Student: The target is a bacterial glycine cleavage system H protein: MKYTESHEWIDLEGSIGTVGVTDYAQKELGDIVYVELPEVGKEVNAGDEIAVLESTKAAADIYAPVSGTIIEVNEVLNDQPEEINISPMDDGWLFKIELKDKDELDQLMSQSEYLETVQ

The starting design is an antibody Fv, numbered sequentially along each chain: VH: QVQLLESGGKLVKPGGSLRLSCAASGFTDEKYFEIWIRQAPGKGLEWISYILHDGNIKIYADSLMGRFTISRDNAKNSLYLQMNSLRTEDTAVYYCARADKIRINKMFSLYIIKHWGQGTLVTVSS VL: DIVMTQSPLSLPVTPGEPASISCRSSQSLVNSNGYNLLEWYLQKPGQSPQLLIYLGSTRLSGVPDRFSGSGSGTDFTLKISRVEAEDAGVYYCMQNLQPNRTFGGGTKVEIK

In silico complex, binder last:
């Protein structure tokens, strides 16, 4: 599992990465009430703004951790956005991306590196 | 030039109903909350209700829940407050306000109230 | 609800002298990033409120530097280093930690 400085995680299985936000990020936002998910089939570059999480006091912009094509979104979040608060690292995943270049993962943080940034 | 302009304040009897309007102009932001805040004569500010720009989030002060309804018309760029079962303690100047999204860091933004209308007076009296 | 308590209720000030306004919250306003989710507003006579300070100490663009916010957690202060006649009005603190935002009762600054 790899992490970004903007608090996304990506978990790779084959060429497909599952992406969500960290427990730290969901705590900072508070109760999430709305999610803007990307369109399936969208091609993105690493660092592109591709989703938004909204709470009653704050918003979070979600950036693509890697380049690729969006192949799936977590449709449950359209009705149950609080899953991001309840299970950010599991059922609260946001989207799945088919990686264009697996070497981009080498630029991301390990868990230990990430945990040092959020002390 | 950005502007918020309230209208619809008038004298009503207890138990009556009234709808306030707020017209917004000159704004370019796509992400914001719109807000009703009131001020009773000689008293402080009281938050009433928020609505997200797309209408998906509506929040009410606990003391007013069930009597007031916030709404907006995106085509007219207008905010509304429907007030029912009015009481004498609802007598106040009613302000519309807009909280803009202000970036805190790369990921996070906060909604901060930067813009206020001039207010419209509602008087609830027998 | 988070209760916001301001003191003093009224503050007469001689022009050119400093002023200090206290705001206390019933619970901490600090988020996990260390930001204080507290705002200061001024309502001048006959006008709508205007934002002065957010995040406890950040001045809104265009607010004179004689205004400064300080404090953390539950105890906050607004200072005016040299009060001017245009500073007269009622000052409010507001917490922006919870969706149900709450204001302090206000502090009236009068120029003597």
């Amino acid at each position: 599992m790899k992490y970004t400085e903007s608090h996304e995680w990506i978990d790779l299985e084959g060429s497909i990465g599952t992406v969500g936000v960290t427990d730290y990020a969901q705590k900072e936002l508070g109760d999430i009430v709305y999610v803007e998910l990307p369109e399936v089939g969208k091609e993105v570059n690493a660092g592109d703004e591709i989703a938004v999480l909204e709470s009653t006091k704050a918003a979070a912009d979600i950036y693509a951790p890697v380049s690729g094509t969006i192949i799936e979104v977590n449709e449950v979040l359209n009705d149950q956005p609080e899953e991001i608060n309840i299970s950010p690292m599991d059922d609260g995943w946001l989207f799945k991306i088919e990686l264009k270049d697996k070497d981009e993962l080498d630029q991301l943080m390990s868990q230990s590196e990430y945990l040092e940034t959020v002390q | 030039q950005v502007q918020l302009l309230e209208s619809g304040g008038k004298l009503v009897k207890p138990g009556g109903s009234l709808r306030l309007s707020c017209a917004a102009s000159g704004f370019t932001d796509e992400k914001y909350f719109e807000i009703w805040i009131r001020q009773a004569p000689g008293k402080g500010l009281e938050w009433i209700s928020y609505i997200l720009h797309d209408g998906n989030i509506k929040i009410y002060a606990d003391s007013l829940m069930g009597r007031f309804t916030i709404s907006r018309d995106n085509a007219k760029n207008s905010l509304y407050l429907q007030m029912n079962s009015l009481r004498t303690e609802d007598t106040a100047v009613y302000y519309c306000a807009r909280a803009d999204k202000i970036r805190i860091n790369k990921m996070f933004s906060l909604y901060i109230i930067k813009h206020w209308g001039q207010g419209t007076l509602v008087t609830v009296s027998s | 609800d988070i209760v916001m308590t301001q003191s003093p209720l009224s503050l007469p000030v001689t022009p050119g002298e400093p002023a200090s306004i206290s705001c206390r919250s019933s619970q901490s306003l600090v988020n996990s990033n260390g930001y204080n989710l507290l705002e200061w507003y001024l309502q001048k006579p006959g006008q709508s409120p205007q934002l002065l300070i957010y995040l406890g100490s950040t001045r809104l663009s265009g607010v004179p530097d004689r205004f400064s916010g300080s404090g953390s957690g539950t105890d906050f202060t607004l200072k005016i280093s040299r009060v001017e006649a245009e500073d007269a009005g009622v000052y409010y603190c507001m917490q922006n930690l919870q969706p149900n935002r709450t204001f302090g009762g206000g502090t009236k600054v009068e120029i003597k």

Where do they meet?

Tutor: Heavy-chain CDR-H3 runs along target residues Lys57 to Asp61, pairing backbone with backbone, and reaches the target helix carrying Ala25 and Leu29. Light-chain CDR-L1 meets that helix at Tyr24 and Glu28, while CDR-H2 and CDR-L3 flank target Thr56. All structures and binding changes here are computational predictions, not observations.

Student: What does heavy-chain M107Y do in the first trial?

Tutor: Computed binding goes down sharply. Heavy-chain Met107, in CDR-H3, rests against target His7, Ala25 and Ala60 and pairs its backbone with target Asp61. The tyrosine variant has no reliable placement, so its contacts are unknown. Perhaps a rigid ring with a polar tip fits this spot poorly.

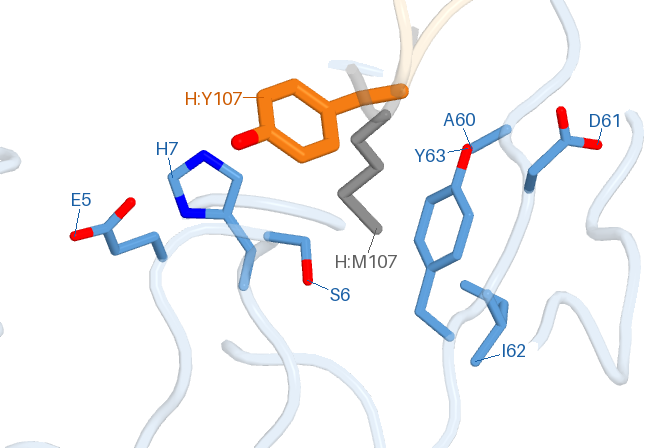
Heavy-chain M107Y near target His7, Ala60 and Asp61, with the old side chain gray, the new one orange and target residues blue. Dashes in these pictures mark polar contacts in a single prediction; the text counts only contacts that most of the models share.

Student: And heavy-chain I59N/M107N?

Tutor: The pair is predicted to bind far more weakly than the start. It puts polar amides in place of two hydrophobic side chains, heavy-chain Met107 and Ile59, the latter touching target Thr56 from CDR-H2. Lost packing is plausible, but no dependable structure emerges, and neither swap can be blamed alone.

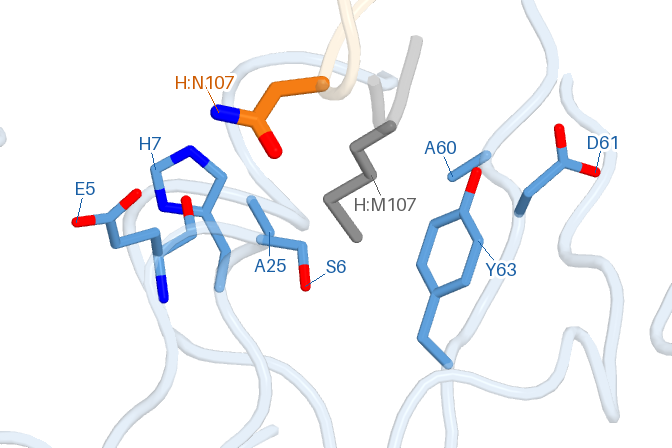
Heavy-chain M107N, overlaid on the earlier design's pose, near target His7, Ala25 and Ala60.

Student: What about light-chain N33H?

Tutor: Computed binding drops steeply, so the start remains the running best. Light-chain Asn33, in CDR-L1, lies against target Tyr24 and Glu28 and hydrogen-bonds to both. A histidine ring may be too bulky there, though the variant cannot be placed with confidence.

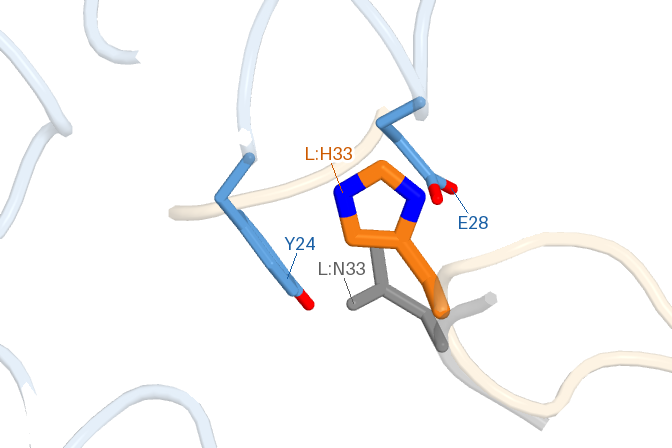
Light-chain N33H, overlaid on the earlier design's pose, beside target Tyr24 and Glu28.

Student: How does heavy-chain N56L fare?

Tutor: It is predicted to bind much more weakly. Heavy-chain Asn56, in CDR-H2, only grazes target Tyr34, and the leucine variant has no trustworthy pose. So faint a contact does not explain the loss.

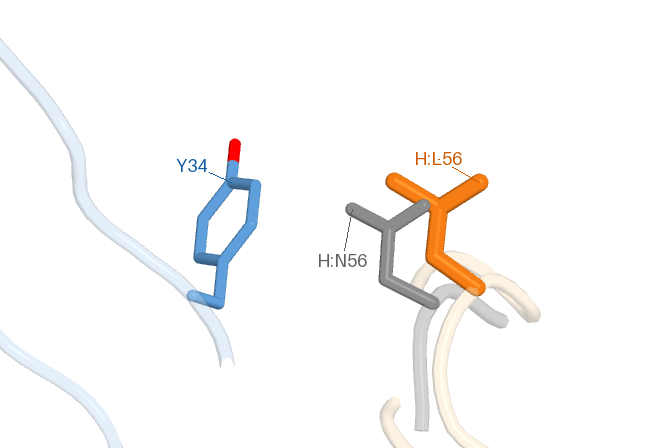
Heavy-chain N56L, overlaid on the earlier design's pose, beside target Tyr34.

Student: What happens with light-chain N33S?

Tutor: Computed binding goes up, making this the running best. Light-chain Ser33 keeps the hydrogen bonds to target Tyr24 and Glu28, gives up asparagine's packing against them, and adds a bond from its backbone to that glutamate. Taken with the histidine result, this suggests that a small polar side chain lets the loop settle against the helix.

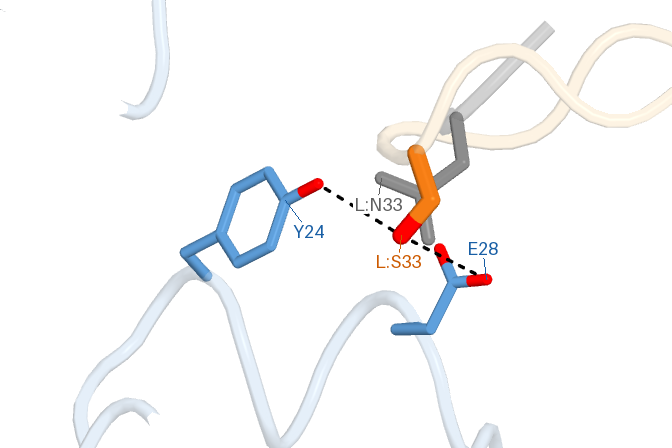
Light-chain N33S with target Tyr24 and Glu28.

Student: On that background, what does heavy-chain R103P do?

Tutor: Computed binding goes down, so arginine stays. Heavy-chain Arg103, in CDR-H3, forms salt bridges with target Glu49 and Asp61, whereas uncharged proline makes no lasting contact. Heavy-chain Lys101 picks up a bridge to target Asp61, but light-chain Asn31, Ser32 and the Ser33 backbone lose hydrogen bonds to target Glu28. The cost may therefore extend beyond the missing charge.

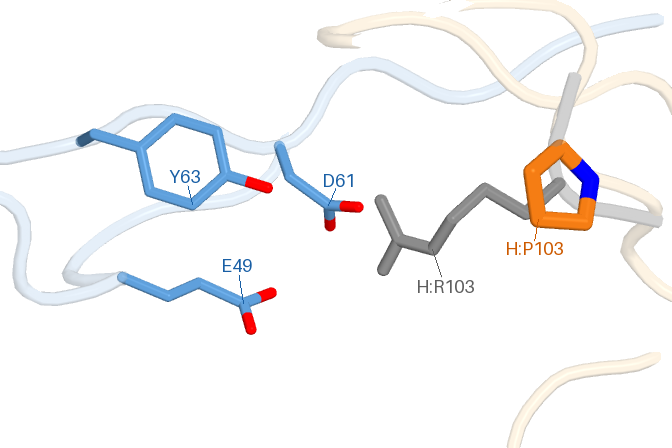
Heavy-chain R103P with target Glu49, Asp61 and Tyr63.

Student: What about heavy-chain K106R together with light-chain S32I?

Tutor: This variant is predicted to bind more tightly, and both swaps join the running best. Heavy-chain Arg106, in CDR-H3, behaves like the lysine, lying against target Tyr63 and hydrogen-bonding to it through the backbone. In CDR-L1, light-chain Ile32 trades serine's hydrogen bond to target Glu28 for packing against target Tyr24, Lys27 and Glu28. Their ring and carbon stems plausibly suit a hydrophobic partner, but neither swap is tested alone, so the credit cannot be divided.

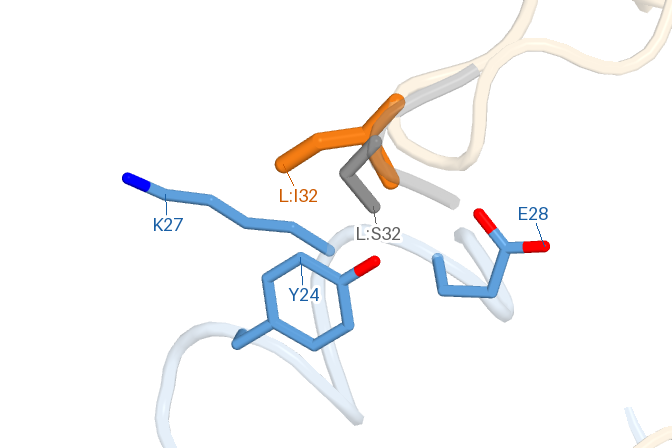
Light-chain S32I with target Tyr24, Lys27 and Glu28.

Student: And heavy-chain R106G?

Tutor: Computed binding falls a long way, and arginine is kept. Glycine has no side chain to lay against target Tyr63, and its flexibility may loosen CDR-H3. Lysine and arginine both offer a long stem, which fits that reading, although the glycine variant yields no reliable structure to check.

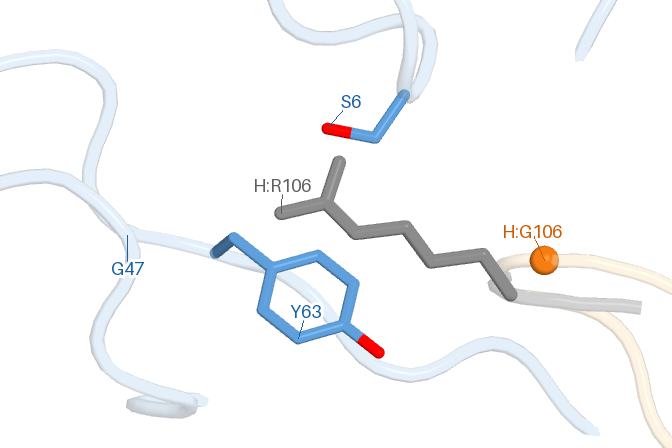
Heavy-chain R106G with target Ser6, Gly47 and Tyr63.

Student: What comes of heavy-chain Y50R?

Tutor: It is predicted to bind far more weakly. In the running best, heavy-chain Tyr50 of CDR-H2 sits against target Thr56 and hydrogen-bonds to its backbone. The arginine variant's placement is uncertain, but a flexible, charged side chain probably cannot reproduce that combination of ring and hydroxyl.

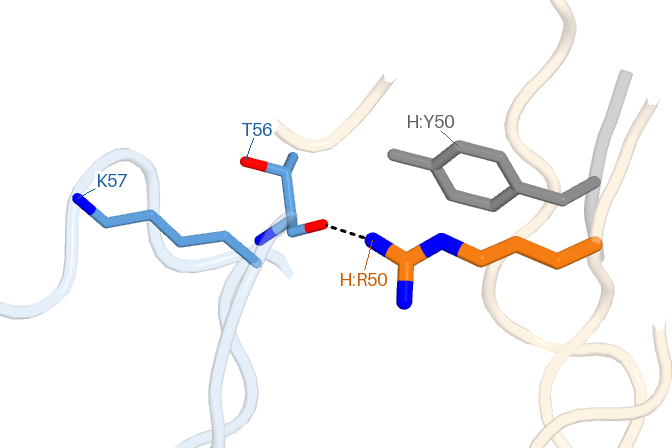
Heavy-chain Y50R with target Thr56 and Lys57.

Student: How does the trial of heavy-chain M107W turn out?

Tutor: Computed binding goes up, and the swap is carried forward. Heavy-chain Trp107 keeps methionine's contacts with target His7, Ala25 and Ala60 and the backbone pairing with Asp61. It also reaches target Ser6, Glu28 and Leu29 and hydrogen-bonds to His7. Next door, heavy-chain Phe108 leaves target Ala25 and Ala60 and gains Ala58. The broad, mostly nonpolar indole seems to span the space between the target's helix and strands. Given the tyrosine result, being aromatic is apparently not enough.

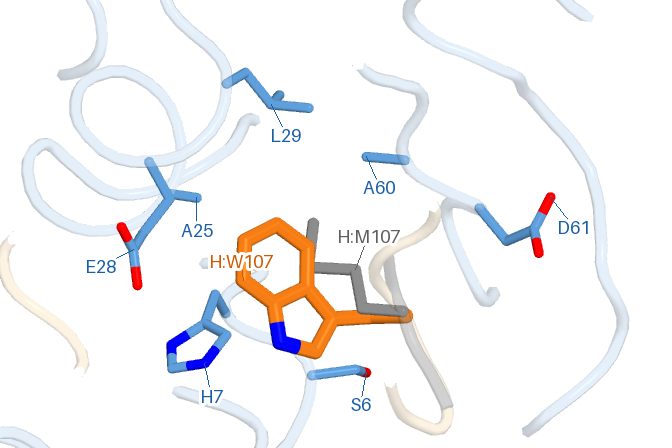
Heavy-chain M107W among target Ser6, His7, Ala25, Glu28, Leu29, Ala60 and Asp61.

Student: What about heavy-chain K31N with light-chain N31K?

Tutor: Computed binding goes down markedly, and neither is kept. In CDR-H1, heavy-chain residue 31 exchanges a salt bridge with target Glu36 for a hydrogen bond to target Glu54. Light-chain residue 31 loses its hydrogen bond to target Glu28, instead leaning on it and bonding to the backbone of target Lys27. CDR-H3 also loses packing against target Ala59, Tyr63 and Glu28. The missing salt bridge may matter, but this trial does not isolate it.

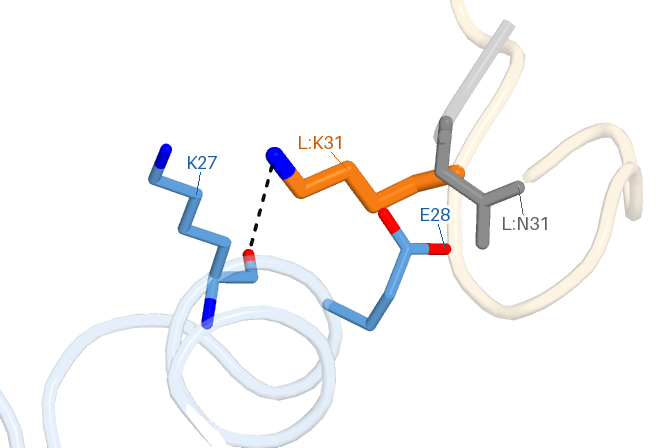
Light-chain N31K with target Lys27 and Glu28.

Student: And light-chain L37Y?

Tutor: It is predicted to bind more tightly and becomes the running best. Light-chain Leu37, in CDR-L1, only brushes target Lys57. Tyrosine lies against both target Lys57 and Glu28 and hydrogen-bonds to the glutamate, so its longer reach and polar tip probably suit this gap. Nearby, light-chain Asn31 shifts its hydrogen bonding to the backbone of target Lys27 and Glu28, and light-chain Ser33 loses its bond to target Tyr24.

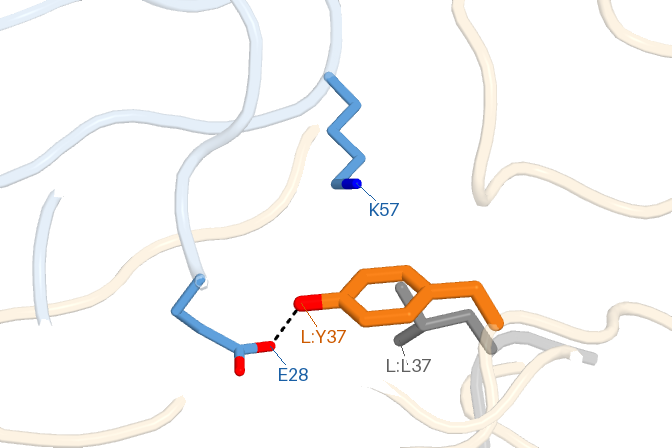
Light-chain L37Y with target Glu28 and Lys57.

Student: What does heavy-chain L110V do?

Tutor: Computed binding drops sharply, so leucine stays. Either side chain at this CDR-H3 position scarcely meets target Lys57 and Ala58. The losses appear elsewhere: heavy-chain Tyr50 loses its hydrogen bond to target Thr56, heavy-chain Ile59 loses its packing there, and light-chain Tyr37 no longer rests on target Glu28. Leucine may support the surrounding loops in a way that shorter, beta-branched valine cannot.

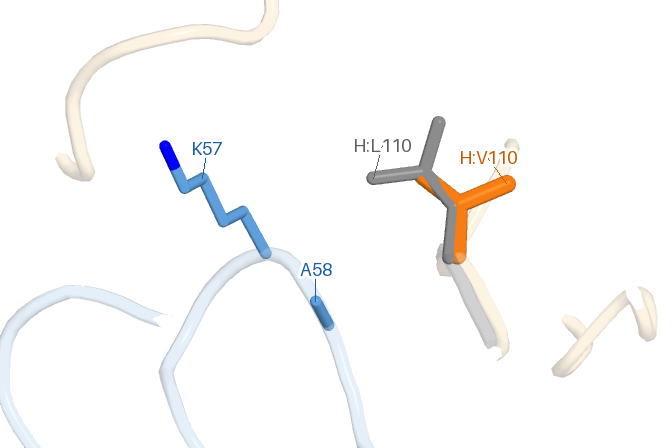
Heavy-chain L110V with target Lys57 and Ala58.

Student: How about heavy-chain K101R?

Tutor: Computed binding is essentially unchanged, and the running best keeps lysine. Heavy-chain Lys101, in CDR-H3, now only skims target Ala59, while arginine packs against it and forms a salt bridge with target Glu54. The added contacts bring no clear benefit, perhaps because pulling charged groups out of water offsets their attraction.

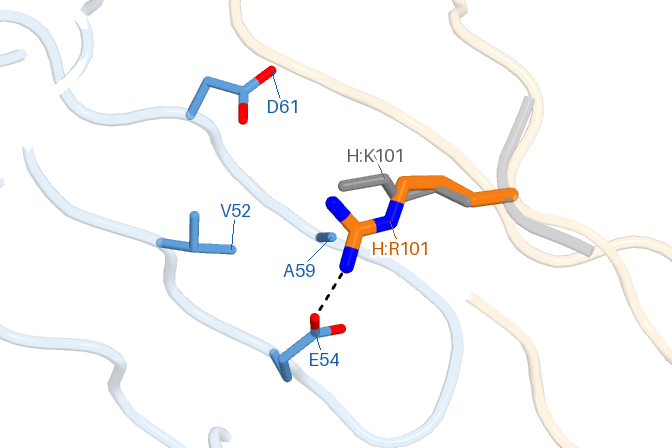
Heavy-chain K101R with target Glu54, Ala59 and Asp61.

Student: And heavy-chain W107Y?

Tutor: That variant is predicted to bind much more weakly. Heavy-chain Tyr107 retains the packing with target Ser6 and His7, the hydrogen bond to His7 and the backbone pairing with Asp61. It loses target Ala25, Glu28, Leu29 and Ala60. Methionine and tryptophan both reach the two alanines, which suggests that covering this nonpolar patch is central to the position's role.

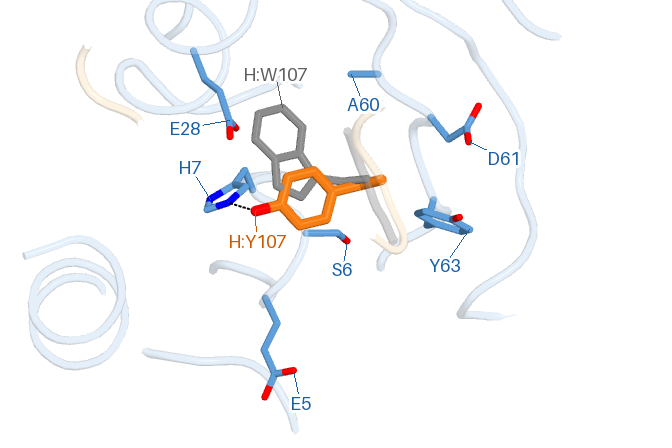
Heavy-chain W107Y with target Ser6, His7, Glu28, Ala60 and Asp61.

Student: Which design is best overall?

Tutor: The one carrying heavy-chain K106R/M107W and light-chain S32I/N33S/L37Y, which has a confidently modelled interface and is predicted to bind far more tightly than the start: VH: QVQLLESGGKLVKPGGSLRLSCAASGFTDEKYFEIWIRQAPGKGLEWISYILHDGNIKIYADSLMGRFTISRDNAKNSLYLQMNSLRTEDTAVYYCARADKIRINRWFSLYIIKHWGQGTLVTVSS VL: DIVMTQSPLSLPVTPGEPASISCRSSQSLVNISGYNYLEWYLQKPGQSPQLLIYLGSTRLSGVPDRFSGSGSGTDFTLKISRVEAEDAGVYYCMQNLQPNRTFGGGTKVEIK

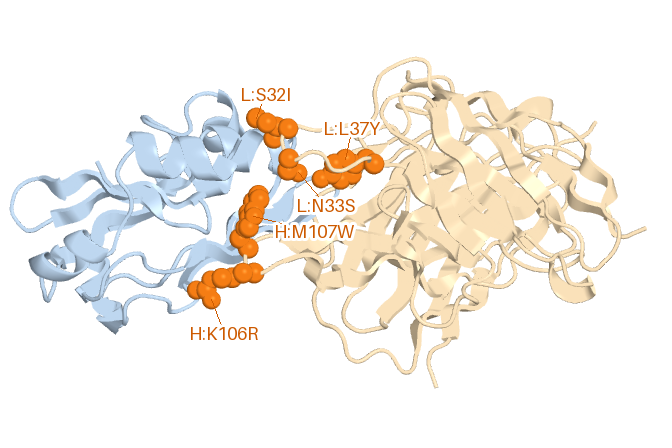
The whole final complex, with the target pale blue, the binder pale orange and the side chains that differ from the start as orange spheres.

Student: So what does this target want from a binder?

Tutor: The predictions favor a CDR-H3 whose heavy-chain residues 107, 109 and 111 pair backbones with target Asp61, Ala59 and Lys57. Heavy-chain 107 does best with tryptophan, reaching from target His7 to the helix. Around it, they favor a long side chain at heavy-chain 106 against target Tyr63, and arginine at heavy-chain 103 facing target Asp61.

Along the target helix around Glu28, they favor small, polar serine at light-chain 33 and tyrosine at light-chain 37. Hydrophobic isoleucine at light-chain 32 also appears to suit, as does heavy-chain Lys31 opposite target Glu36, though both readings rest on paired swaps. At target Thr56, the favored design keeps heavy-chain Tyr50 and Ile59.

The predictions argue against tyrosine at heavy-chain 107, proline at 103, glycine at 106 and arginine at 50, and against histidine at light-chain 33. They also favor keeping heavy-chain Asn56 and Leu110, where a swap can cost a great deal of computed binding even though the residue hardly meets the target.